Designing a minibinder against a Sphingomonadaceae dehydratase

This site on a Sphingomonadaceae dehydratase mixes aromatic rings with exposed loop backbone and positively charged side chains. A binder faces the problem of covering the greasy parts without stranding polar groups away from water. All structures and binding effects here are computed predictions, and none is measured.

Target sequence: MRKFDELSVGETRQSEFVELTEHAIRAFAEQFDPQWFHIDPDAAKASPFGGLIASGAHLISLWRRIDHAINGDIAYQCGVGMENVKFVRAVSAGERLRLRSEIVAMRPSSTQAERGLVTMAYLMSNQDGETVMTLTALNLVYR

Starting binder, 81 residues: ESPNLQVVRMALEQAREALKVAEPEHRESIKKFIKFLEDLIKDAVENGHSGRTPEQLQAIRKKFFKESGIDKNKLFAAIFQ

Co-folded model of the target and the binder:
Amino acid sequence: MRKFDELSVGETRQSEFVELTEHAIRAFAEQFDPQWFHIDPDAAKASPFGGLIASGAHLISLWRRIDHAINGDIAYQCGVGMENVKFVRAVSAGERLRLRSEIVAMRPSSTQAERGLVTMAYLMSNQDGETVMTLTALNLVYR
Amino acid sequence: ESPNLQVVRMALEQAREALKVAEPEHRESIKKFIKFLEDLIKDAVENGHSGRTPEQLQAIRKKFFKESGIDKNKLFAAIFQ
């Protein structure tokens, strides 16, 4: 596990692509965001977008899954918050997604020597290099 | 009326709600999309086209996005989250 003093501002990580299948879109949305354009494939086919699109909440959940794979070696204590979540492009069934992270700020705790605050910028993109979601996460990391 | 025309009406309502809270950079594209859906519904009702297939609707919307130059996936992120 990499601790705060082993990290550097400007460090980037990038995932492999993961496919977002129609089945996965429906399964997530039926449980967590059951809007018709996320769960009803027949209505989605007739719609302006021609097929199911993923819930924004699903993209946030994917961010957590993929970030664990690429940054799970960081000694996280806990998440402090996320900011400036932007859904930039819709994601259709069958698209492939990839996450890029960058450490953009680090600040030692002024009151607790055992940790520091790490600010990370994230960009999720599709198979064509187009941005689908961006956000910033603030985490406490053990020193 | 046909299930497919009902879907167009549902998309129109979602677009109208999105316009109420839209960021400035999305307002004009959402307005153009609303106009497109309103015209599509009017044509379906007045000219007997309420039974269009998904393939026919696909062709019509492809023409709209090509002619308008609107990026459909950015528009859909603004309307359908």
């Amino acid at each position: 596990m990499r601790k705060f003093d082993e990290l550097s501002v400007g460090e980037t990580r990038q995932s492999e692509f993961v496919e977002l299948t129609e089945h996965a879109i429906r399964a997530f949305a039926e449980q967590f965001d059951p809007q018709w354009f996320h769960i009803d494939p027949d209505a989605a086919k007739a719609s302006p977008f021609g097929g199911l699109i993923a819930s924004g909440a699903h993209l946030i959940s994917l961010w957590r899954r993929i970030d664990h794979a690429i940054n799970g070696d960081i000694a996280y204590q806990c998440g402090v918050g996320m900011e400036n979540v932007k859904f930039v492009r819709a994601v259709s069934a069958g698209e492939r997604l990839r996450l890029r992270s960058e450490i953009v700020a680090m600040r030692p705790s002024s009151t607790q020597a055992e940790r520091g605050l790490v600010t990370m910028a994230y960009l999720m993109s599709n198979q064509d290099g187009e941005t689908v979601m961006t956000l910033t996460a603030l985490n406490l990391v053990y020193r | 009326e046909s299930p497919n025309l009902q879907v167009v009406r549902m998309a129109l309502e979602q677009a109208r709600e999105a316009l109420k809270v839209a960021e400035p950079e999305h307002r004009e594209s959402i307005k153009k999309f609303i106009k497109f859906l309103e015209d599509l519904i009017k044509d379906a009702v007045e000219n007997g086209h309420s039974g269009r297939t998904p393939e026919q609707l696909q062709a019509i919307r492809k023409k709209f996005f090509k002619e308008s130059g609107i990026d459909k996936n950015k528009l859909f992120a603004a309307i359908f989250q």

Each mutant is made from the parent sequence, meaning the best design so far, and compared with it. Swapped positions always belong to the binder.

Q: In the first helix, V7 rests against target W36, A43, A46 and S47. How does V to Y at position 7 affect predicted binding?

A: Negatively. Tyrosine keeps only W36 and A43, and binder N4, Q14 and F76 also lose contacts. The ring is probably too bulky here.

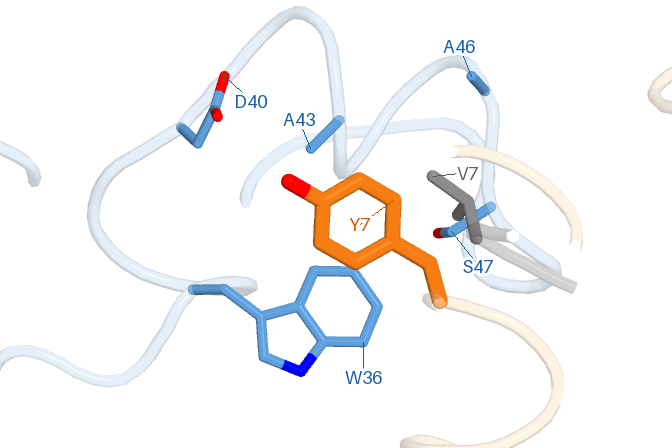
V to Y at position 7, with the old side chain gray, the new one orange and target residues, including W36, A43 and A46, blue. Dashes in these pictures mark polar contacts in a single prediction; a bond that most other predictions lack is treated as absent in the text.

Q: Binder A11, one turn along, touches target P48. Would A to I at position 11 be preferred over the parent sequence?

A: No, neither is predicted to bind better. Isoleucine adds target W36, but binder V7, F33 and R61 lose interactions, perhaps cancelling the gain.

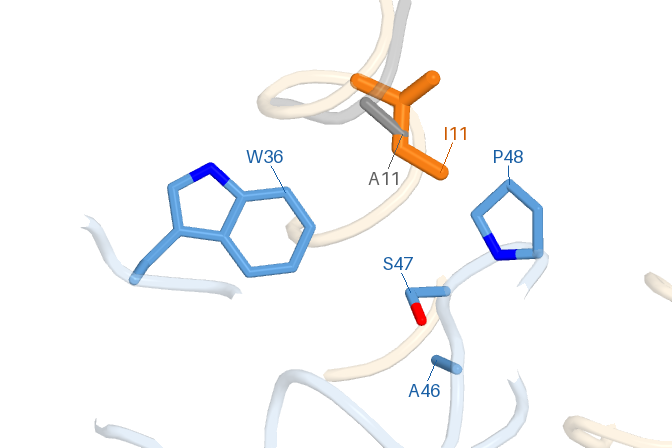
A to I at position 11, beside target W36 and P48.

Q: Binder M10 touches target W36, R61 hydrogen-bonds to the target backbone at S47 and P48, and D71 pairs with target R89. What is expected from M to F at position 10, R to W at 61 and D to W at 71?

A: Binding is likely much impaired. No reliable bound arrangement emerges, so the contacts cannot say which swap is responsible.

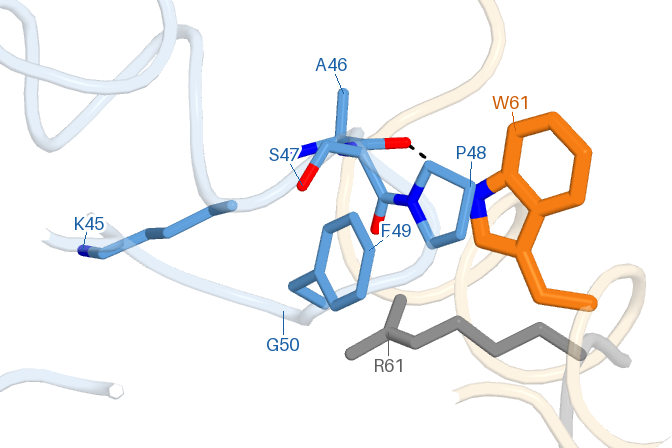
R to W at position 61, beside target S47 and P48.

Q: Binder Q14 touches target F37, D71 pairs with target R89, and the Q81 backbone bonds to target H38 and G56. Is binding impaired by Q to Y at position 14, D to K at 71 and Q to H at 81?

A: Yes, it is predicted to be, and the binder's placement becomes uncertain. Lysine may repel R89, though that swap is not tested alone.

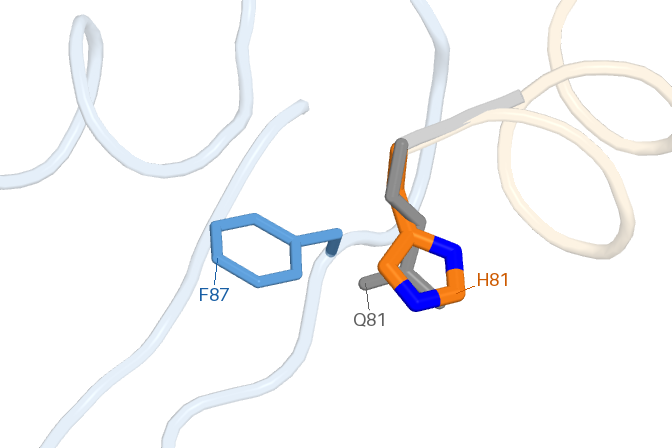
Q to H at position 81, beside target F87.

Q: In the third helix, L57 only grazes target A46. Is L to Y at position 57 bad news for binding?

A: No, the prediction is neutral. Tyrosine also just brushes A46, suggesting a position at the margin of the interface.

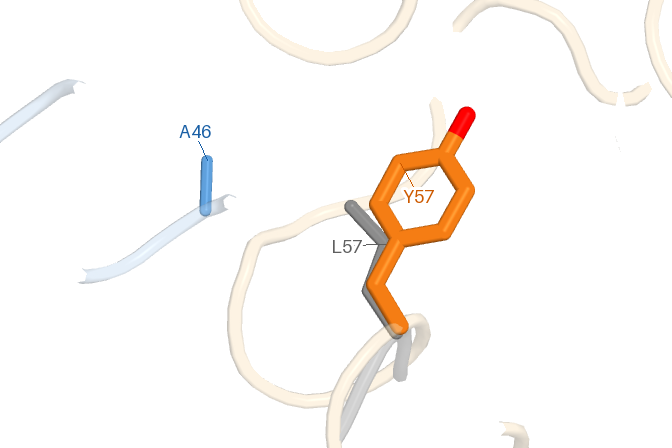
L to Y at position 57, beside target A46.

Q: Binder R61, in the same helix, lies against target P48 and bonds to the S47 and P48 backbone. Does R to E at position 61 raise, lower or preserve binding?

A: It raises predicted binding, and this mutant becomes the parent sequence. Glutamate still touches P48 but drops both hydrogen bonds. Binder Q58 gains one to the backbone of target K45, while Q81 loses its backbone pairing with target G56. Removing a positive charge near K45 may help the helix settle.

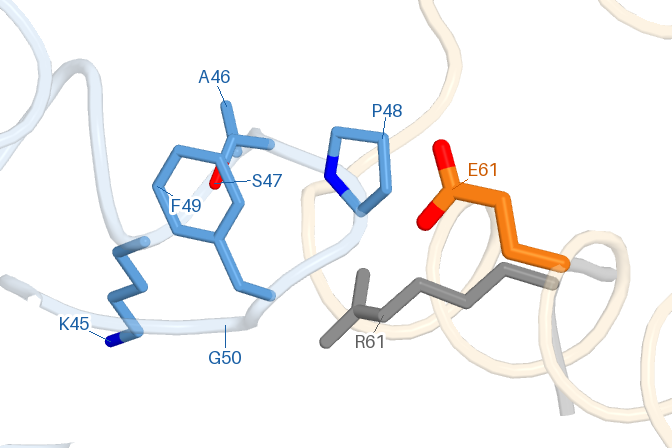
R to E at position 61, beside target K45, S47 and P48.

Q: Binder N4 meets target A46 early in the first helix. How does N to V at position 4 affect predicted binding?

A: It weakens it. Valine scarcely reaches A46, and target K45 loses its contact with binder P54 and its salt bridge with binder E55. The branched side chain may shift this edge of the interface.

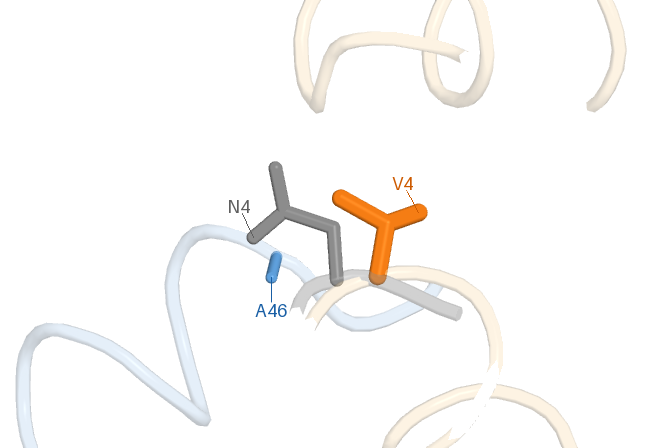
N to V at position 4, beside target A46.

Q: Binder A11 touches target P48, E55 pairs with target K45, and F76 covers target P48 and F49. Would A to G at position 11, E to R at 55 and F to D at 76 be preferred?

A: No, the parent sequence is predicted to bind far better. The mutant has no dependable placement. A loosened helix, repulsion from K45 and a charge on a greasy patch could each contribute.

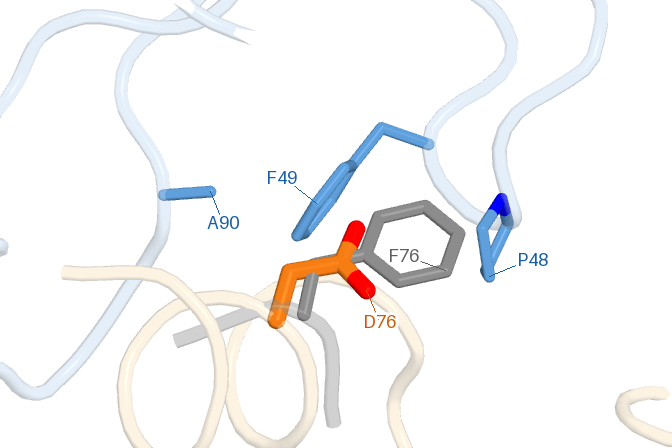
F to D at position 76, beside target P48 and F49.

Q: The binder's terminal Q81 now bonds to the backbone of target G56 and touches target F87. What is expected from Q to L at position 81?

A: Binding is likely impaired. Leucine touches target S55 and F87, but its side chain cannot hydrogen-bond, which probably explains the loss.

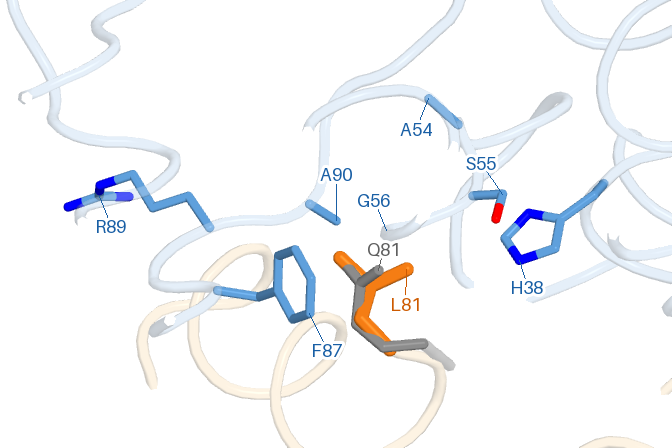
Q to L at position 81, beside target S55, G56 and F87.

Q: Binder E61 touches target P48. In the fourth helix, F76 covers target P48 and F49, and A77 meets target V88 and R89. Is binding impaired by E to V at position 61, F to M at 76 and A to M at 77?

A: Yes, modelled binding falls. All three keep their partners, and M77 adds target F87 and A90. However, binder Q81 loses target G56 and F87, so M77 may be crowding it out.

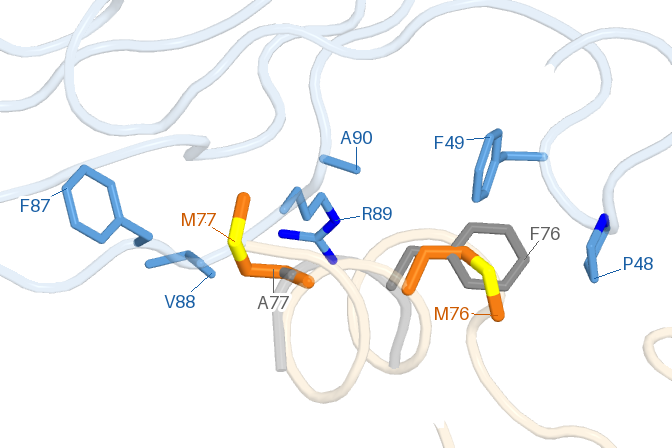
A to M at position 77 and F to M at 76, beside target P48, F49, F87 and R89.

Q: Binder A11 sits against target P48. Is A to N at position 11 bad news?

A: Yes, predicted binding suffers greatly. Asparagine touches target W36 instead, and binder E55 loses its salt bridge. Since isoleucine is tolerated in the starting binder, polarity is a likelier cause than size.

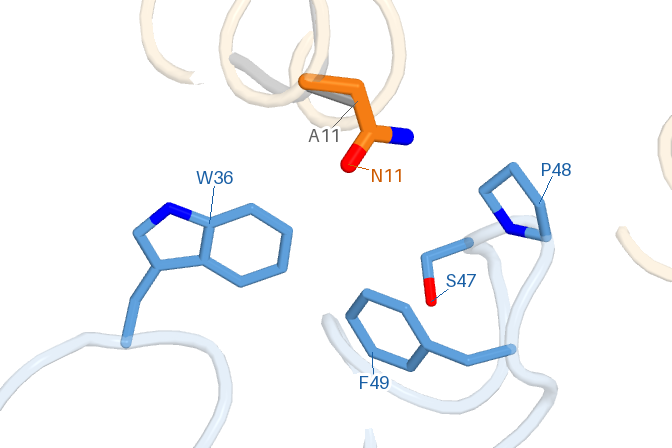
A to N at position 11, beside target W36 and P48.

Q: Binder P54 touches target K45 and A46, E61 touches target P48, and F76 covers target P48 and F49. Consider P to A at position 54, E to Y at 61 and F to L at 76. Do they raise, lower or preserve binding?

A: They raise predicted binding, and all three enter the parent sequence. A54 and L76 keep the same partners. Y61 lies along target A46, S47 and P48 and bonds to the A46 backbone, while binder Q58 adds a bond to the S47 backbone. This grip plausibly outweighs losing the binder's E55 salt bridge and F80's contact with target I53, though no swap can be credited alone.

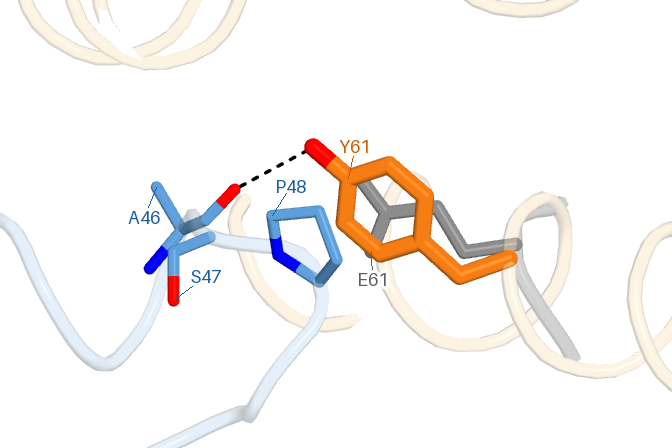
E to Y at position 61, beside target A46, S47 and P48.

Q: Binder L57 grazes target A46, Q58 bonds to the target backbone at K45 and S47, and L76 covers target P48 and F49. How do L to K at position 57, Q to M at 58 and L to M at 76 affect predicted binding?

A: Very negatively. Contacts at 57 and 76 persist, but M58 merely touches target G50. The missing hydrogen bonds are a likely contributor.

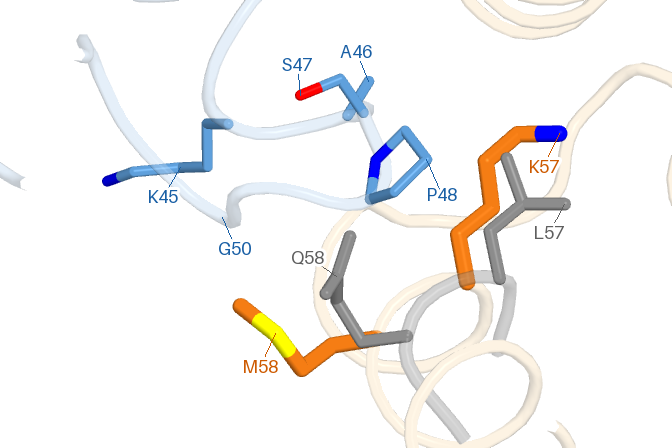
Q to M at position 58 and L to K at 57, beside target K45, A46, S47 and G50.

Q: Binder Q58 bonds to target K45 and S47, N73 and A77 touch target R89, and N73 pairs backbones with target A90. Would Q to S at position 58, N to Y at 73 and A to L at 77 be preferred?

A: No, the parent sequence is expected to bind better. L77 adds target F87 and V88, but S58 makes no lasting contact, Y73 loses A90, and binder Y61 loses its hydrogen bond. Extra packing apparently fails to replace these bonds.

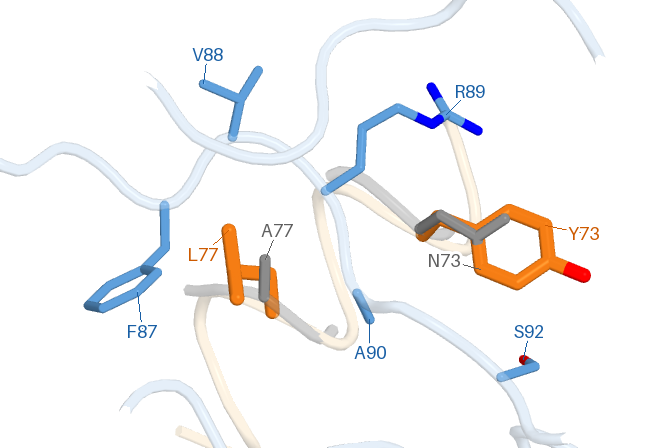
A to L at position 77 and N to Y at 73, beside target F87, R89 and A90.

Q: Binder M10 touches target W36, F80 meets target F37 and F49, and Q81 holds target G56 and F87. What is expected from M to I at position 10, F to L at 80 and Q to E at 81?

A: Binding is likely much impaired. I10 and L80 keep their partners, and L80 adds target I53, but E81 loses the G56 bond and binder L76 leaves target P48. Losing the aromatic ring or the neutral amide could matter.

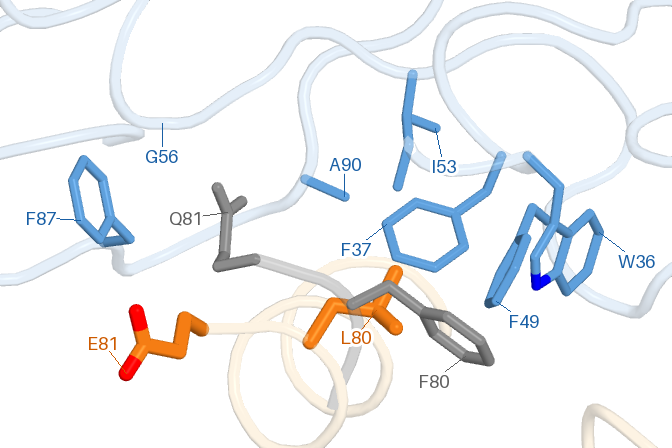
F to L at position 80 and Q to E at 81, beside target F37, F49, G56 and F87.

Q: Binder M10 touches target W36, L57 grazes target A46, and F80 meets target F37 and F49. Is binding impaired by M to H at position 10, L to Y at 57 and F to Y at 80?

A: Yes, predicted binding drops sharply. All three keep their partners, but binder Q58 and Y61 each lose a hydrogen bond, despite polar gains elsewhere. Y57 alone is neutral in the starting binder, so suspicion falls on added polarity at 10 and 80.

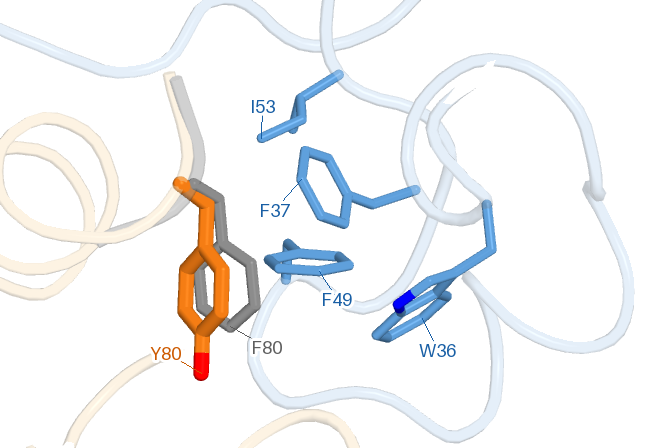
F to Y at position 80, beside target F37 and F49.

Q: Binder V7 nestles among target W36, A43, A46 and S47, A11 now just brushes target W36 and P48, and L57 grazes A46. Are V to T at position 7, A to L at 11 and L to S at 57 bad news?

A: Yes, modelled binding suffers greatly. L11 and S57 touch their partners more firmly, but T7 keeps only W36, and binder N4, Q58 and Y61 lose interactions. The first helix may sit differently and disturb the third.

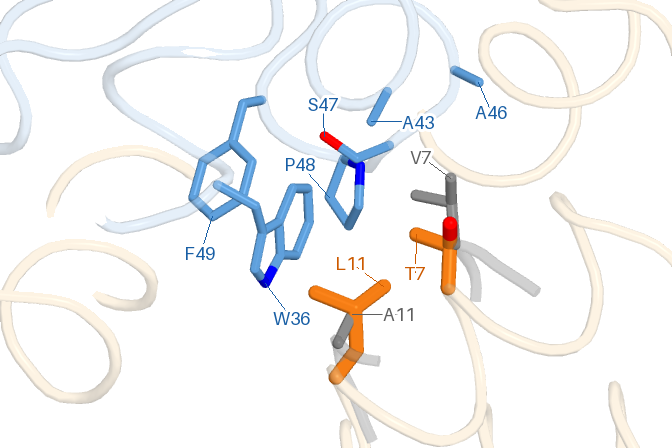
V to T at position 7 and A to L at 11, beside target W36, A46 and P48.

The best design overall carries P to A at position 54, R to Y at 61 (by way of E) and F to L at 76. It is predicted to bind far better than the start, with a confidently modelled interface.

Final sequence: ESPNLQVVRMALEQAREALKVAEPEHRESIKKFIKFLEDLIKDAVENGHSGRTAEQLQAIYKKFFKESGIDKNKLLAAIFQ

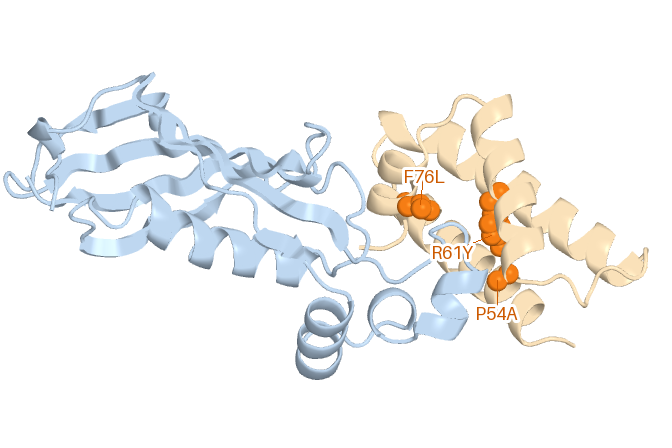
The final complex, with the target pale blue, the binder pale orange and side chains that differ from the start as orange spheres.

The predictions favor a binder that grips the target stretch from K45 to P48, with glutamine at 58 and tyrosine at 61 bonding to its backbone. Around target W36, F37, P48 and F49, they favor nonpolar binder residues: compact valine at 7, methionine at 10, alanine at 11, leucine at 76 and phenylalanine at 80. At the edges, they favor keeping binder N4 against target A46, Q81 bonded to target G56, and D71 and N73 engaging target R89 and A90. Several of these preferences rest only on combined swaps.

The predictions discourage a bulky ring at 7, a polar side chain at 11, and trading hydrogen bonds at 58 or 81 for extra greasy contact.